The binder, an antibody Fv, covers a surface of strands and loops on Stage V sporulation protein G from Bacillota, where charged side chains mingle with hydrophobic ones. Every structure and binding verdict here comes from computation, not experiment.

Target: MEFKAEIKKTFTGPDKLRAVCSVILDDCFLVKNVRVVEGEKGLFVSLPSRRNVKGEWVEHCFPMTKELRAKLSAAVLEAYEAAVQNEAAAVS

Starting design: VH: EVQLEQSGAELMKPGASVKISCKATGYSITDHKLEWIKQRPGHSLEWIGEIDIQYDLTYYNEKVKGKVTFTADASSNTAYMQLSSLTSEDSAVYYCAREDNGLDYWGQGTTLTVSS VL: DIELTQSPATLSVTPGDSVSLSCRASQSISPFLHWYQQKSHESPRLLIKYIKILDSGIPSRFSGSGSGTDFTLSINSVETEDFGVYFCQQDLSYPNTFGGGTKLDIK

Predicted starting complex, target first:
Amino acid sequence: MEFKAEIKKTFTGPDKLRAVCSVILDDCFLVKNVRVVEGEKGLFVSLPSRRNVKGEWVEHCFPMTKELRAKLSAAVLEAYEAAVQNEAAAVS
Amino acid sequence: EVQLEQSGAELMKPGASVKISCKATGYSITDHKLEWIKQRPGHSLEWIGEIDIQYDLTYYNEKVKGKVTFTADASSNTAYMQLSSLTSEDSAVYYCAREDNGLDYWGQGTTLTVSS
Amino acid sequence: DIELTQSPATLSVTPGDSVSLSCRASQSISPFLHWYQQKSHESPRLLIKYIKILDSGIPSRFSGSGSGTDFTLSINSVETEDFGVYFCQQDLSYPNTFGGGTKLDIK
């Protein structure tokens, strides 16, 4: 399964959100509202989620294996790093 | 059926502030992003920005940074856009629109006229 | 910002004609391209999402095509209710942007 991540915007600031992006699977399946978030152990990738009645975030779609989640996360984080570098280069 | 009903036309003086409302029916504003679009006569549609109530996020077009503020009231299912320090360049029709794989429902538009 | 250039600015046709409207992006945006119709004194209406997917209730005479930076809205056998202005829009990256519009007029 091939992943292509498209960074819509990066963020800096006090909030934990670092990016919003889309992921295209095998050039034919679009997953919107994928997020890069600053967690306790560093950056992580959050799939499209909704609050449940307890106020907890629950992913609506997600990779079902550790291997697939790792591959998706790597693709998103690689795209995120490239976007951050491009923004830094444009400022300098 | 999904509907977005905007507040009525406004006639304002330069330097004033105005607040435009967008009331949703047929869905919860917490379930979809809401976007705001400006249309001046003789100009293209201009994206002002969006509010994502689910994630408590707003994004503003850099061109309107400091002029525009988005808020929402989930209990009344209503979103708001406030424009400050009005000038004649703010005279336009303003739309709210729901984002759901494109802007699938639009409000009727609110005409703002700023004149001295 | 991603710039969208629509052409022609105005297109005059007789009902029954088939037409194509062009939208060109300043960088690759596929598949994040949508089309809207705005009739006189009305709000825009979503026609096509993601280049080629018709929105619910949109007649099949409308179609979209293209990839990368070049996109086309086609209307097969224009009807009188189709006259108005057509906008393309990208939502790949912020700020979202619209094209300048193509006005479809009766000849």

Binder residues are marked HC (heavy chain) or LC (light chain), and unmarked residues are the target's. Numbering is sequential along each chain.

## Variant 1

Q: Is LC phenylalanine 32 to leucine predicted to make the association less stable?

A: Yes, predicted stability falls. LC Phe32 rests against Glu6, Ser22, Ile24 and Leu30, whereas the variant cannot be placed reliably. A flat ring probably covers this patch better than a smaller, branched side chain.

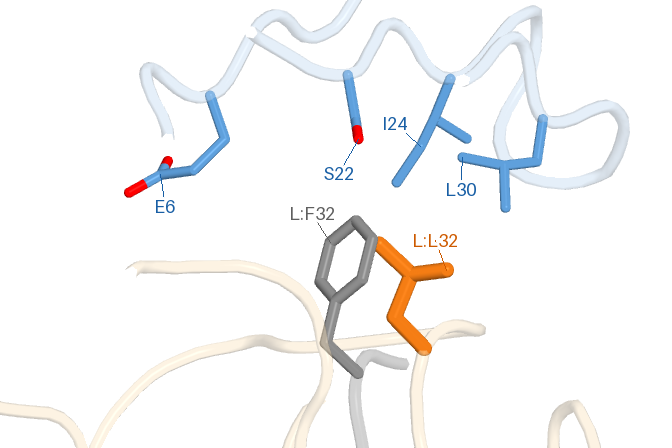
LC phenylalanine 32 to leucine beside Glu6, Ser22, Ile24 and Leu30, with the old side chain gray, the new orange and target residues blue. These views use one predicted model apiece and draw its polar contacts as dashes; the discussion ignores those that don't recur across predictions.

## Variant 2

Q: Would you expect HC lysine 33 to glutamine to destabilise the complex?

A: No, it is predicted to stabilise it and becomes the running best. Both residues only graze Asn33. HC Tyr55 gains a hydrogen bond to Arg35, while those from HC Gln54 to Ser49 and LC Asn96 to Lys8 disappear. The contacts explain little, but shedding positive charge may suit this lysine-rich surface.

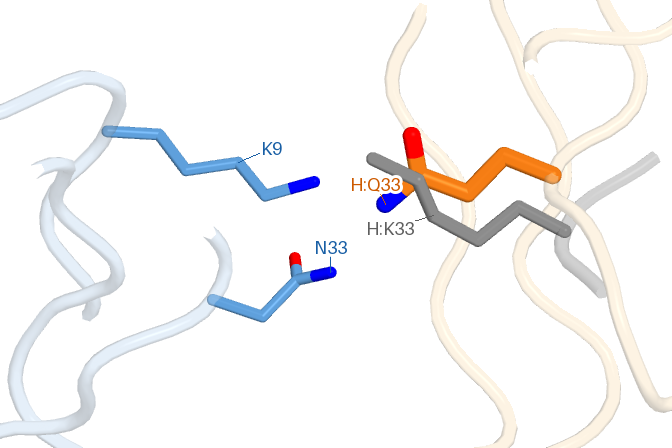
HC lysine 33 to glutamine, with Lys9 and Asn33.

## Variant 3

Q: Should HC leucine 57 to phenylalanine with LC phenylalanine 32 to serine bind better or worse than the running best?

A: Worse, by prediction. HC Leu57 lies against Phe11 beforehand, and the variant's pose is uncertain. Serine is probably too small to replace the LC ring, though either mutation could be responsible.

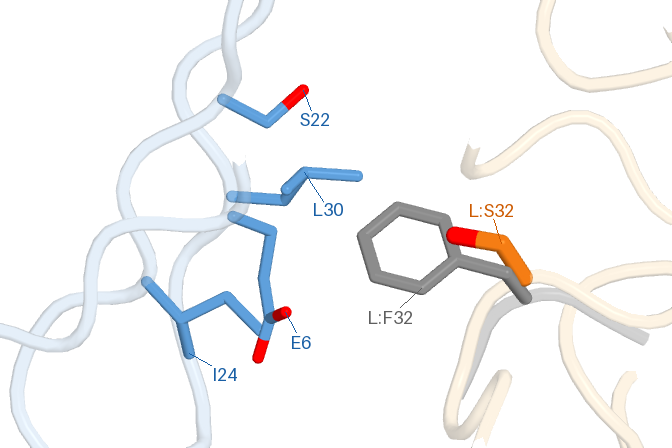
LC phenylalanine 32 to serine, with Glu6, Ser22, Ile24 and Leu30.

## Variant 4

Q: How would you rate HC glutamate 99 to threonine with LC phenylalanine 32 to methionine?

A: Very harmful to predicted binding. No dependable pose emerges. Threonine lacks the charge for HC Glu99's salt bridge with Lys32, and flexible methionine replaces a rigid ring, so both may contribute.

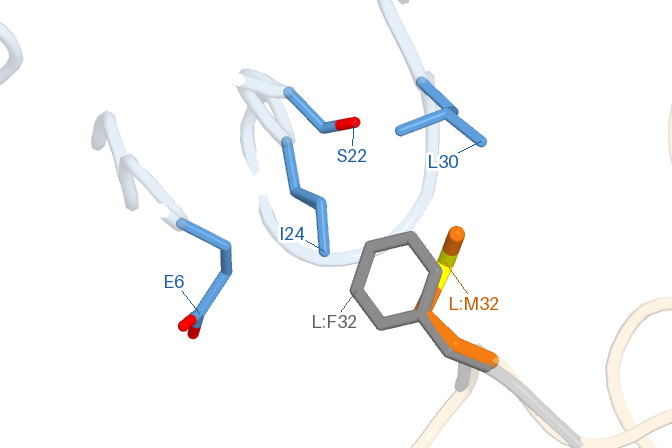
LC phenylalanine 32 to methionine, laid onto the earlier pose, with Glu6, Ser22, Ile24 and Leu30.

## Variant 5

Q: True or false: HC aspartate 31 to glutamate with HC glutamine 54 to asparagine would outperform the running best.

A: True in the model, and both carry forward. HC Glu31 brushes Arg50, where aspartate has no steady contact. The shorter amide at HC 54 turns glancing contacts into a hydrogen bond to Ser49's backbone and packing against Arg50, suggesting a better fit. HC Thr30's backbone now bonds to Arg50 and HC Gln33 to Asn33, although HC Tyr55 loses its Arg35 bond.

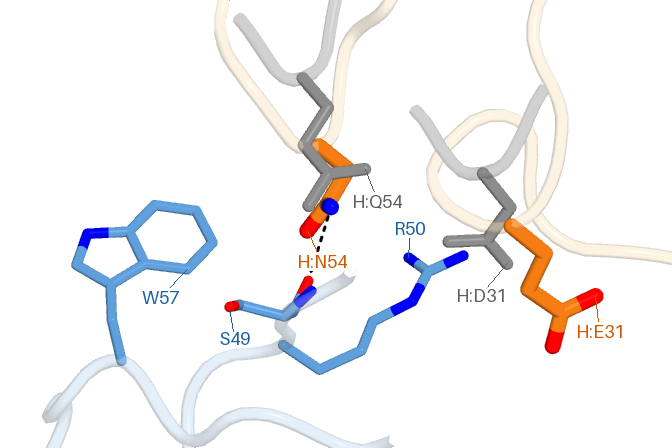
HC glutamine 54 to asparagine and aspartate 31 to glutamate, with Ser49, Arg50 and Trp57.

## Variant 6

Q: Do LC phenylalanine 32 to tryptophan and LC leucine 92 to valine make the modelled association less stable?

A: Yes, far less stable in the model, which finds no trustworthy pose. Both original residues lean on Glu6. Tryptophan may crowd the patch, and valine may fall short of it.

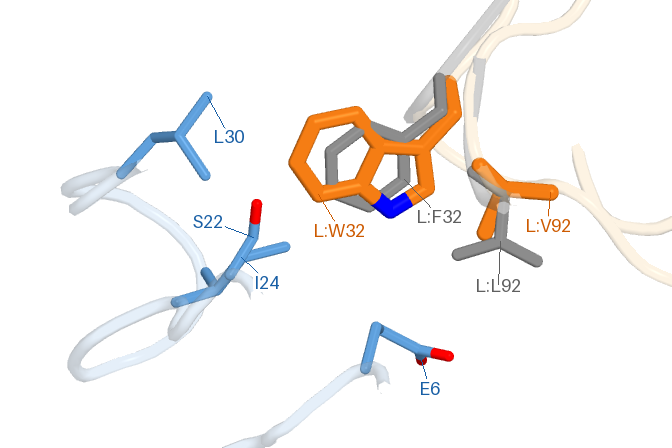
LC phenylalanine 32 to tryptophan and leucine 92 to valine, with Glu6, Ser22, Ile24 and Leu30.

## Variant 7

Q: Would you expect HC glutamate 31 to tyrosine with LC phenylalanine 32 to tyrosine to destabilise the complex?

A: Yes, destabilisation is predicted. HC Tyr31 adds packing and a backbone hydrogen bond to Arg50, while LC Tyr32 keeps Glu6, Ser22 and Leu30 but loses Ile24. An awkward hydroxyl or the lost negative charge might outweigh the gains.

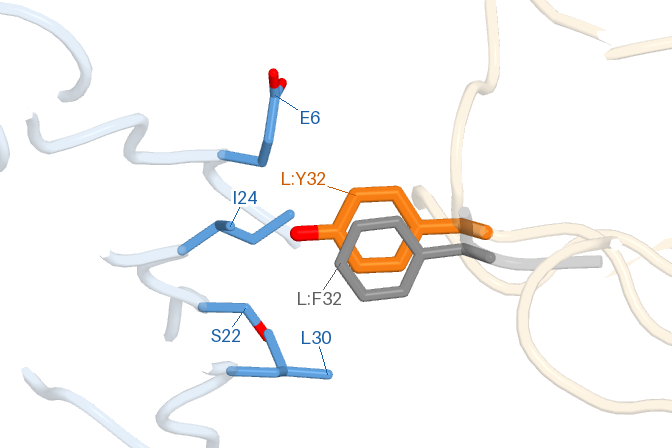
LC phenylalanine 32 to tyrosine, with Glu6, Ser22, Ile24 and Leu30.

## Variant 8

Q: Should LC serine 30 to glycine with LC phenylalanine 32 to leucine bind better or worse?

A: Worse; predicted binding drops. Glycine gives up a faint touch on Lys4, and leucine merely grazes Leu30. LC Asp91 gains a salt bridge with Lys8, but HC Asn101 loses its hydrogen bond to Lys32. As in variant 1, leucine seems unable to replace the ring.

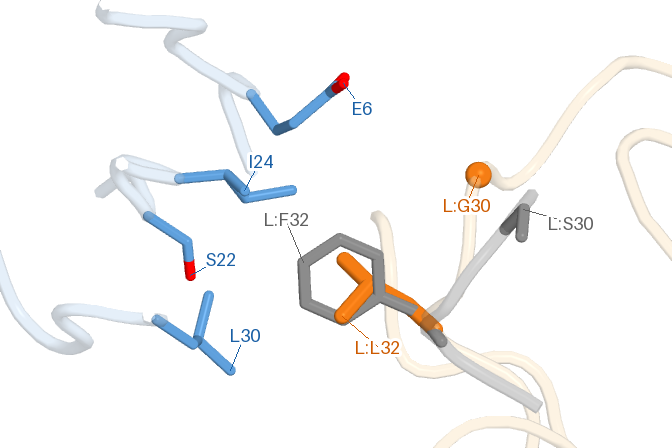
LC phenylalanine 32 to leucine and serine 30 to glycine, with Glu6, Ser22, Ile24 and Leu30.

## Variant 9

Q: How would you rate HC glutamate 31 to aspartate with HC asparagine 54 to arginine?

A: Strongly harmful, by prediction, and the pose becomes uncertain. Earlier designs accommodate HC Asp31, so suspicion falls on arginine, which puts bulk and positive charge where asparagine meets Ser49 and Arg50.

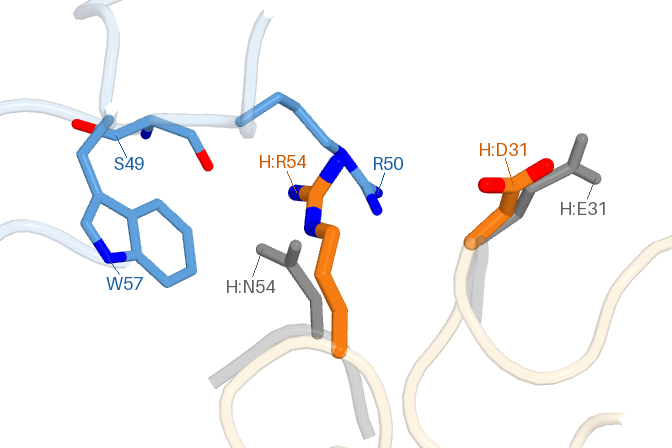
HC asparagine 54 to arginine and glutamate 31 to aspartate, laid onto the earlier pose, with Ser49, Arg50 and Trp57.

## Variant 10

Q: True or false: LC serine 93 to lysine with LC tyrosine 94 to phenylalanine would outperform the running best.

A: True, by prediction, and both are kept. LC Lys93 trades serine's packing against Lys8 for light contact with Ile7 and Lys8. LC Phe94 retains the backbone hydrogen bond with Lys8 and packing against Lys8 and Lys9, so the hydroxyl appears dispensable. These contacts do not explain the gain.

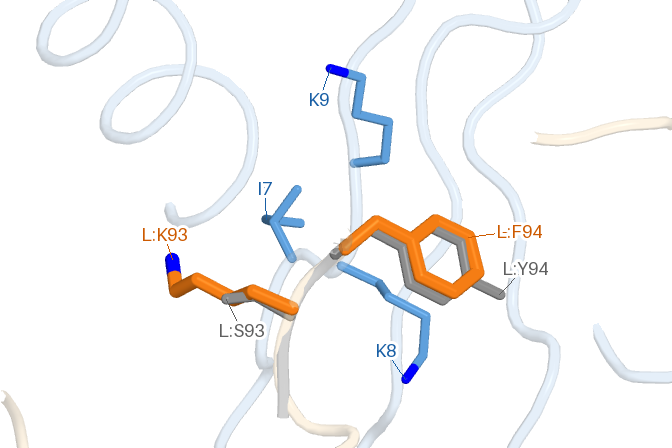
LC tyrosine 94 to phenylalanine and serine 93 to lysine, with Ile7, Lys8 and Lys9.

## Variant 11

Q: Do HC threonine 30 to aspartate, LC leucine 92 to asparagine and LC asparagine 96 to tyrosine make the modelled association less stable?

A: No, predicted stability rises, and all three carry forward. HC Asp30 keeps the backbone bond to Arg50 and brings a complementary charge. LC Asn92 swaps packing against Glu6 for light contacts along Glu6, Ile7 and Lys8. LC Tyr96 reaches Lys8, packing and hydrogen bonding where asparagine has no steady contact. LC Lys93 bonds to Ile7's backbone and LC Phe32 gains packing against Glu6, while LC Asp91 loses its backbone bond to Lys8. Credit cannot be divided.

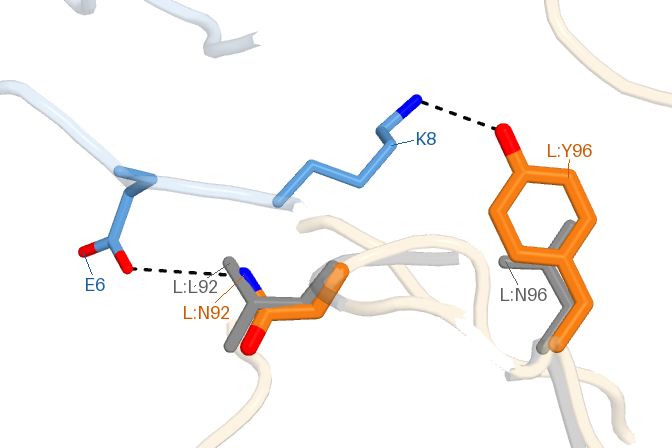
LC leucine 92 to asparagine and asparagine 96 to tyrosine, with Glu6 and Lys8.

## Variant 12

Q: Would you expect HC isoleucine 53 to proline with HC tyrosine 55 to phenylalanine to destabilise the complex?

A: Yes, severely, in the model. Neither residue at HC 53 makes steady contact. HC Phe55 still lies against Arg35 and Trp57 but lacks the hydroxyl to bond with Ser49's backbone, and HC Leu57 leaves Leu17. The missing bond is a plausible cause, though proline could also distort the loop.

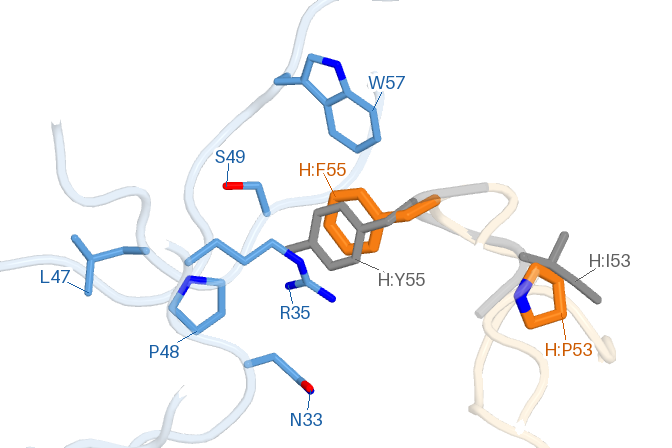
HC tyrosine 55 to phenylalanine and isoleucine 53 to proline, with Arg35, Ser49, Trp57 and neighbouring residues.

## Variant 13

Q: Should HC asparagine 101 to serine with LC tyrosine 50 to serine bind better or worse?

A: Worse, by prediction. HC 101's hydrogen bond to Lys32 fades to a slight touch, and LC 50 no longer covers Leu30. Both serines are probably too short.

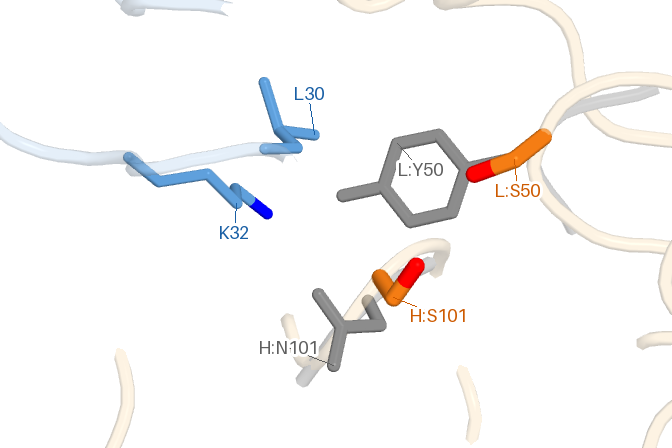
HC asparagine 101 to serine and LC tyrosine 50 to serine, with Leu30 and Lys32.

## Variant 14

Q: How would you rate HC aspartate 100 to glycine with LC proline 31 to isoleucine?

A: Beneficial to predicted binding, making this the running best. HC 100 has no steady contact either way, and LC Ile31 meets Ile24 as proline does. LC Ser30 gains packing against Glu6, and LC Lys93 against Lys8. The loops may settle more snugly, through either mutation.

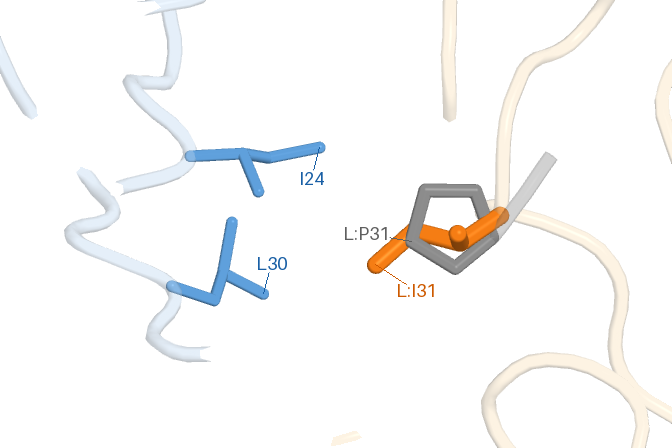
LC proline 31 to isoleucine, with Ile24 and Leu30.

## Variant 15

Q: True or false: HC isoleucine 53 to proline with HC glutamate 99 to aspartate would outperform the running best.

A: False, they roughly tie in the model, so neither mutation is kept. The shorter acid preserves the Lys32 salt bridge, and HC 53 still makes no steady contact. Proline's apparent harmlessness here points toward the lost hydroxyl in variant 12.

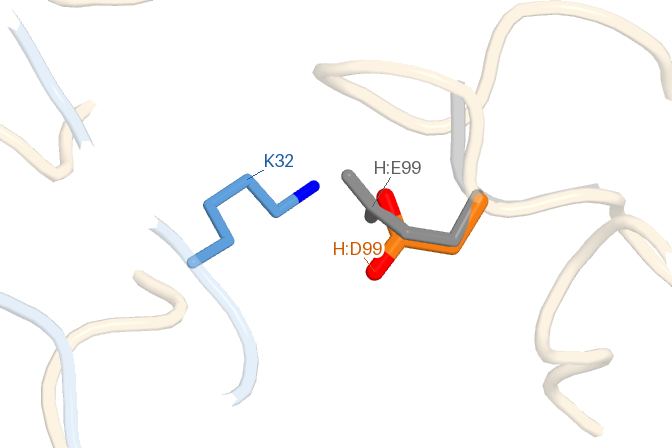
HC glutamate 99 to aspartate, with Lys32.

## Variant 16

Q: Do HC asparagine 54 to glycine and LC asparagine 92 to leucine make the modelled association less stable?

A: Yes, predicted stability falls sharply. Glycine loses Ser49 and Arg50, only brushing Trp57, and HC Asp30 loses its backbone bond and salt bridge to Arg50. LC Leu92 packs against Glu6 as LC Ser30 lets go of it. Since earlier running bests carry that leucine, glycine is the likelier cause.

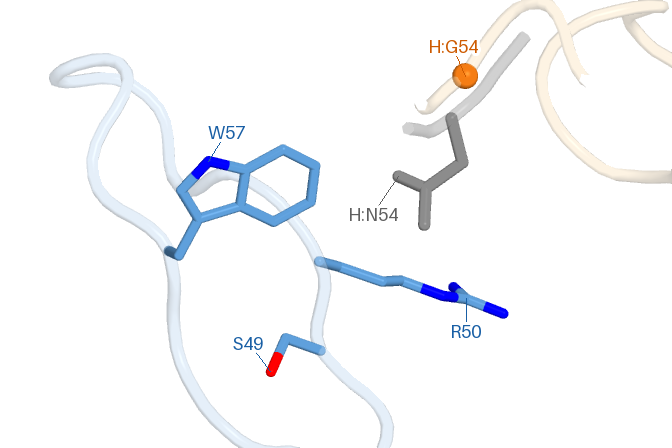
HC asparagine 54 to glycine, with Ser49, Arg50 and Trp57.

## What the target wants

Variant 14 is the overall best, with a confidently modelled interface and far better predicted binding than the start.

Final design: VH: EVQLEQSGAELMKPGASVKISCKATGYSIDEHQLEWIKQRPGHSLEWIGEIDINYDLTYYNEKVKGKVTFTADASSNTAYMQLSSLTSEDSAVYYCAREGNGLDYWGQGTTLTVSS VL: DIELTQSPATLSVTPGDSVSLSCRASQSISIFLHWYQQKSHESPRLLIKYIKILDSGIPSRFSGSGSGTDFTLSINSVETEDFGVYFCQQDNKFPYTFGGGTKLDIK

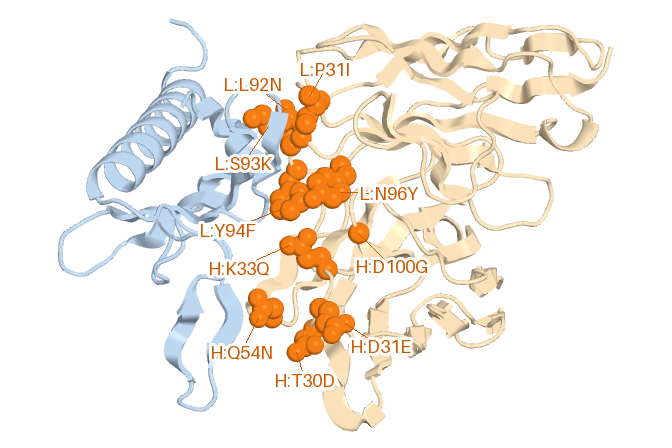
The whole final complex, with the target pale blue, the binder pale orange and side chains that differ from the start as orange spheres.

The predictions favor phenylalanine at LC 32 against Glu6, Ser22 and Leu30, flanked by hydrophobic LC Ile31 on Ile24 and LC Tyr50 on Leu30. Along Ile7 to Lys9, they favor backbone bonding from LC Phe94, a bond from LC Lys93 to Ile7, and LC Tyr96 reaching Lys8.

On the heavy chain, they favor acids at HC 30 and HC 99 facing Arg50 and Lys32, and neutral amides at HC 33, 54 and 101 bonding to Asn33, Ser49 and Lys32. HC Tyr55 supplies both a ring for Arg35 and Trp57 and a hydroxyl for Ser49.

They argue against replacing LC Phe32 or restoring HC Lys33. On evidence from combined mutations, they also discourage arginine or glycine at HC 54, removing HC 55's hydroxyl or HC 99's charge, and shortening HC 101 and LC 50 to serine.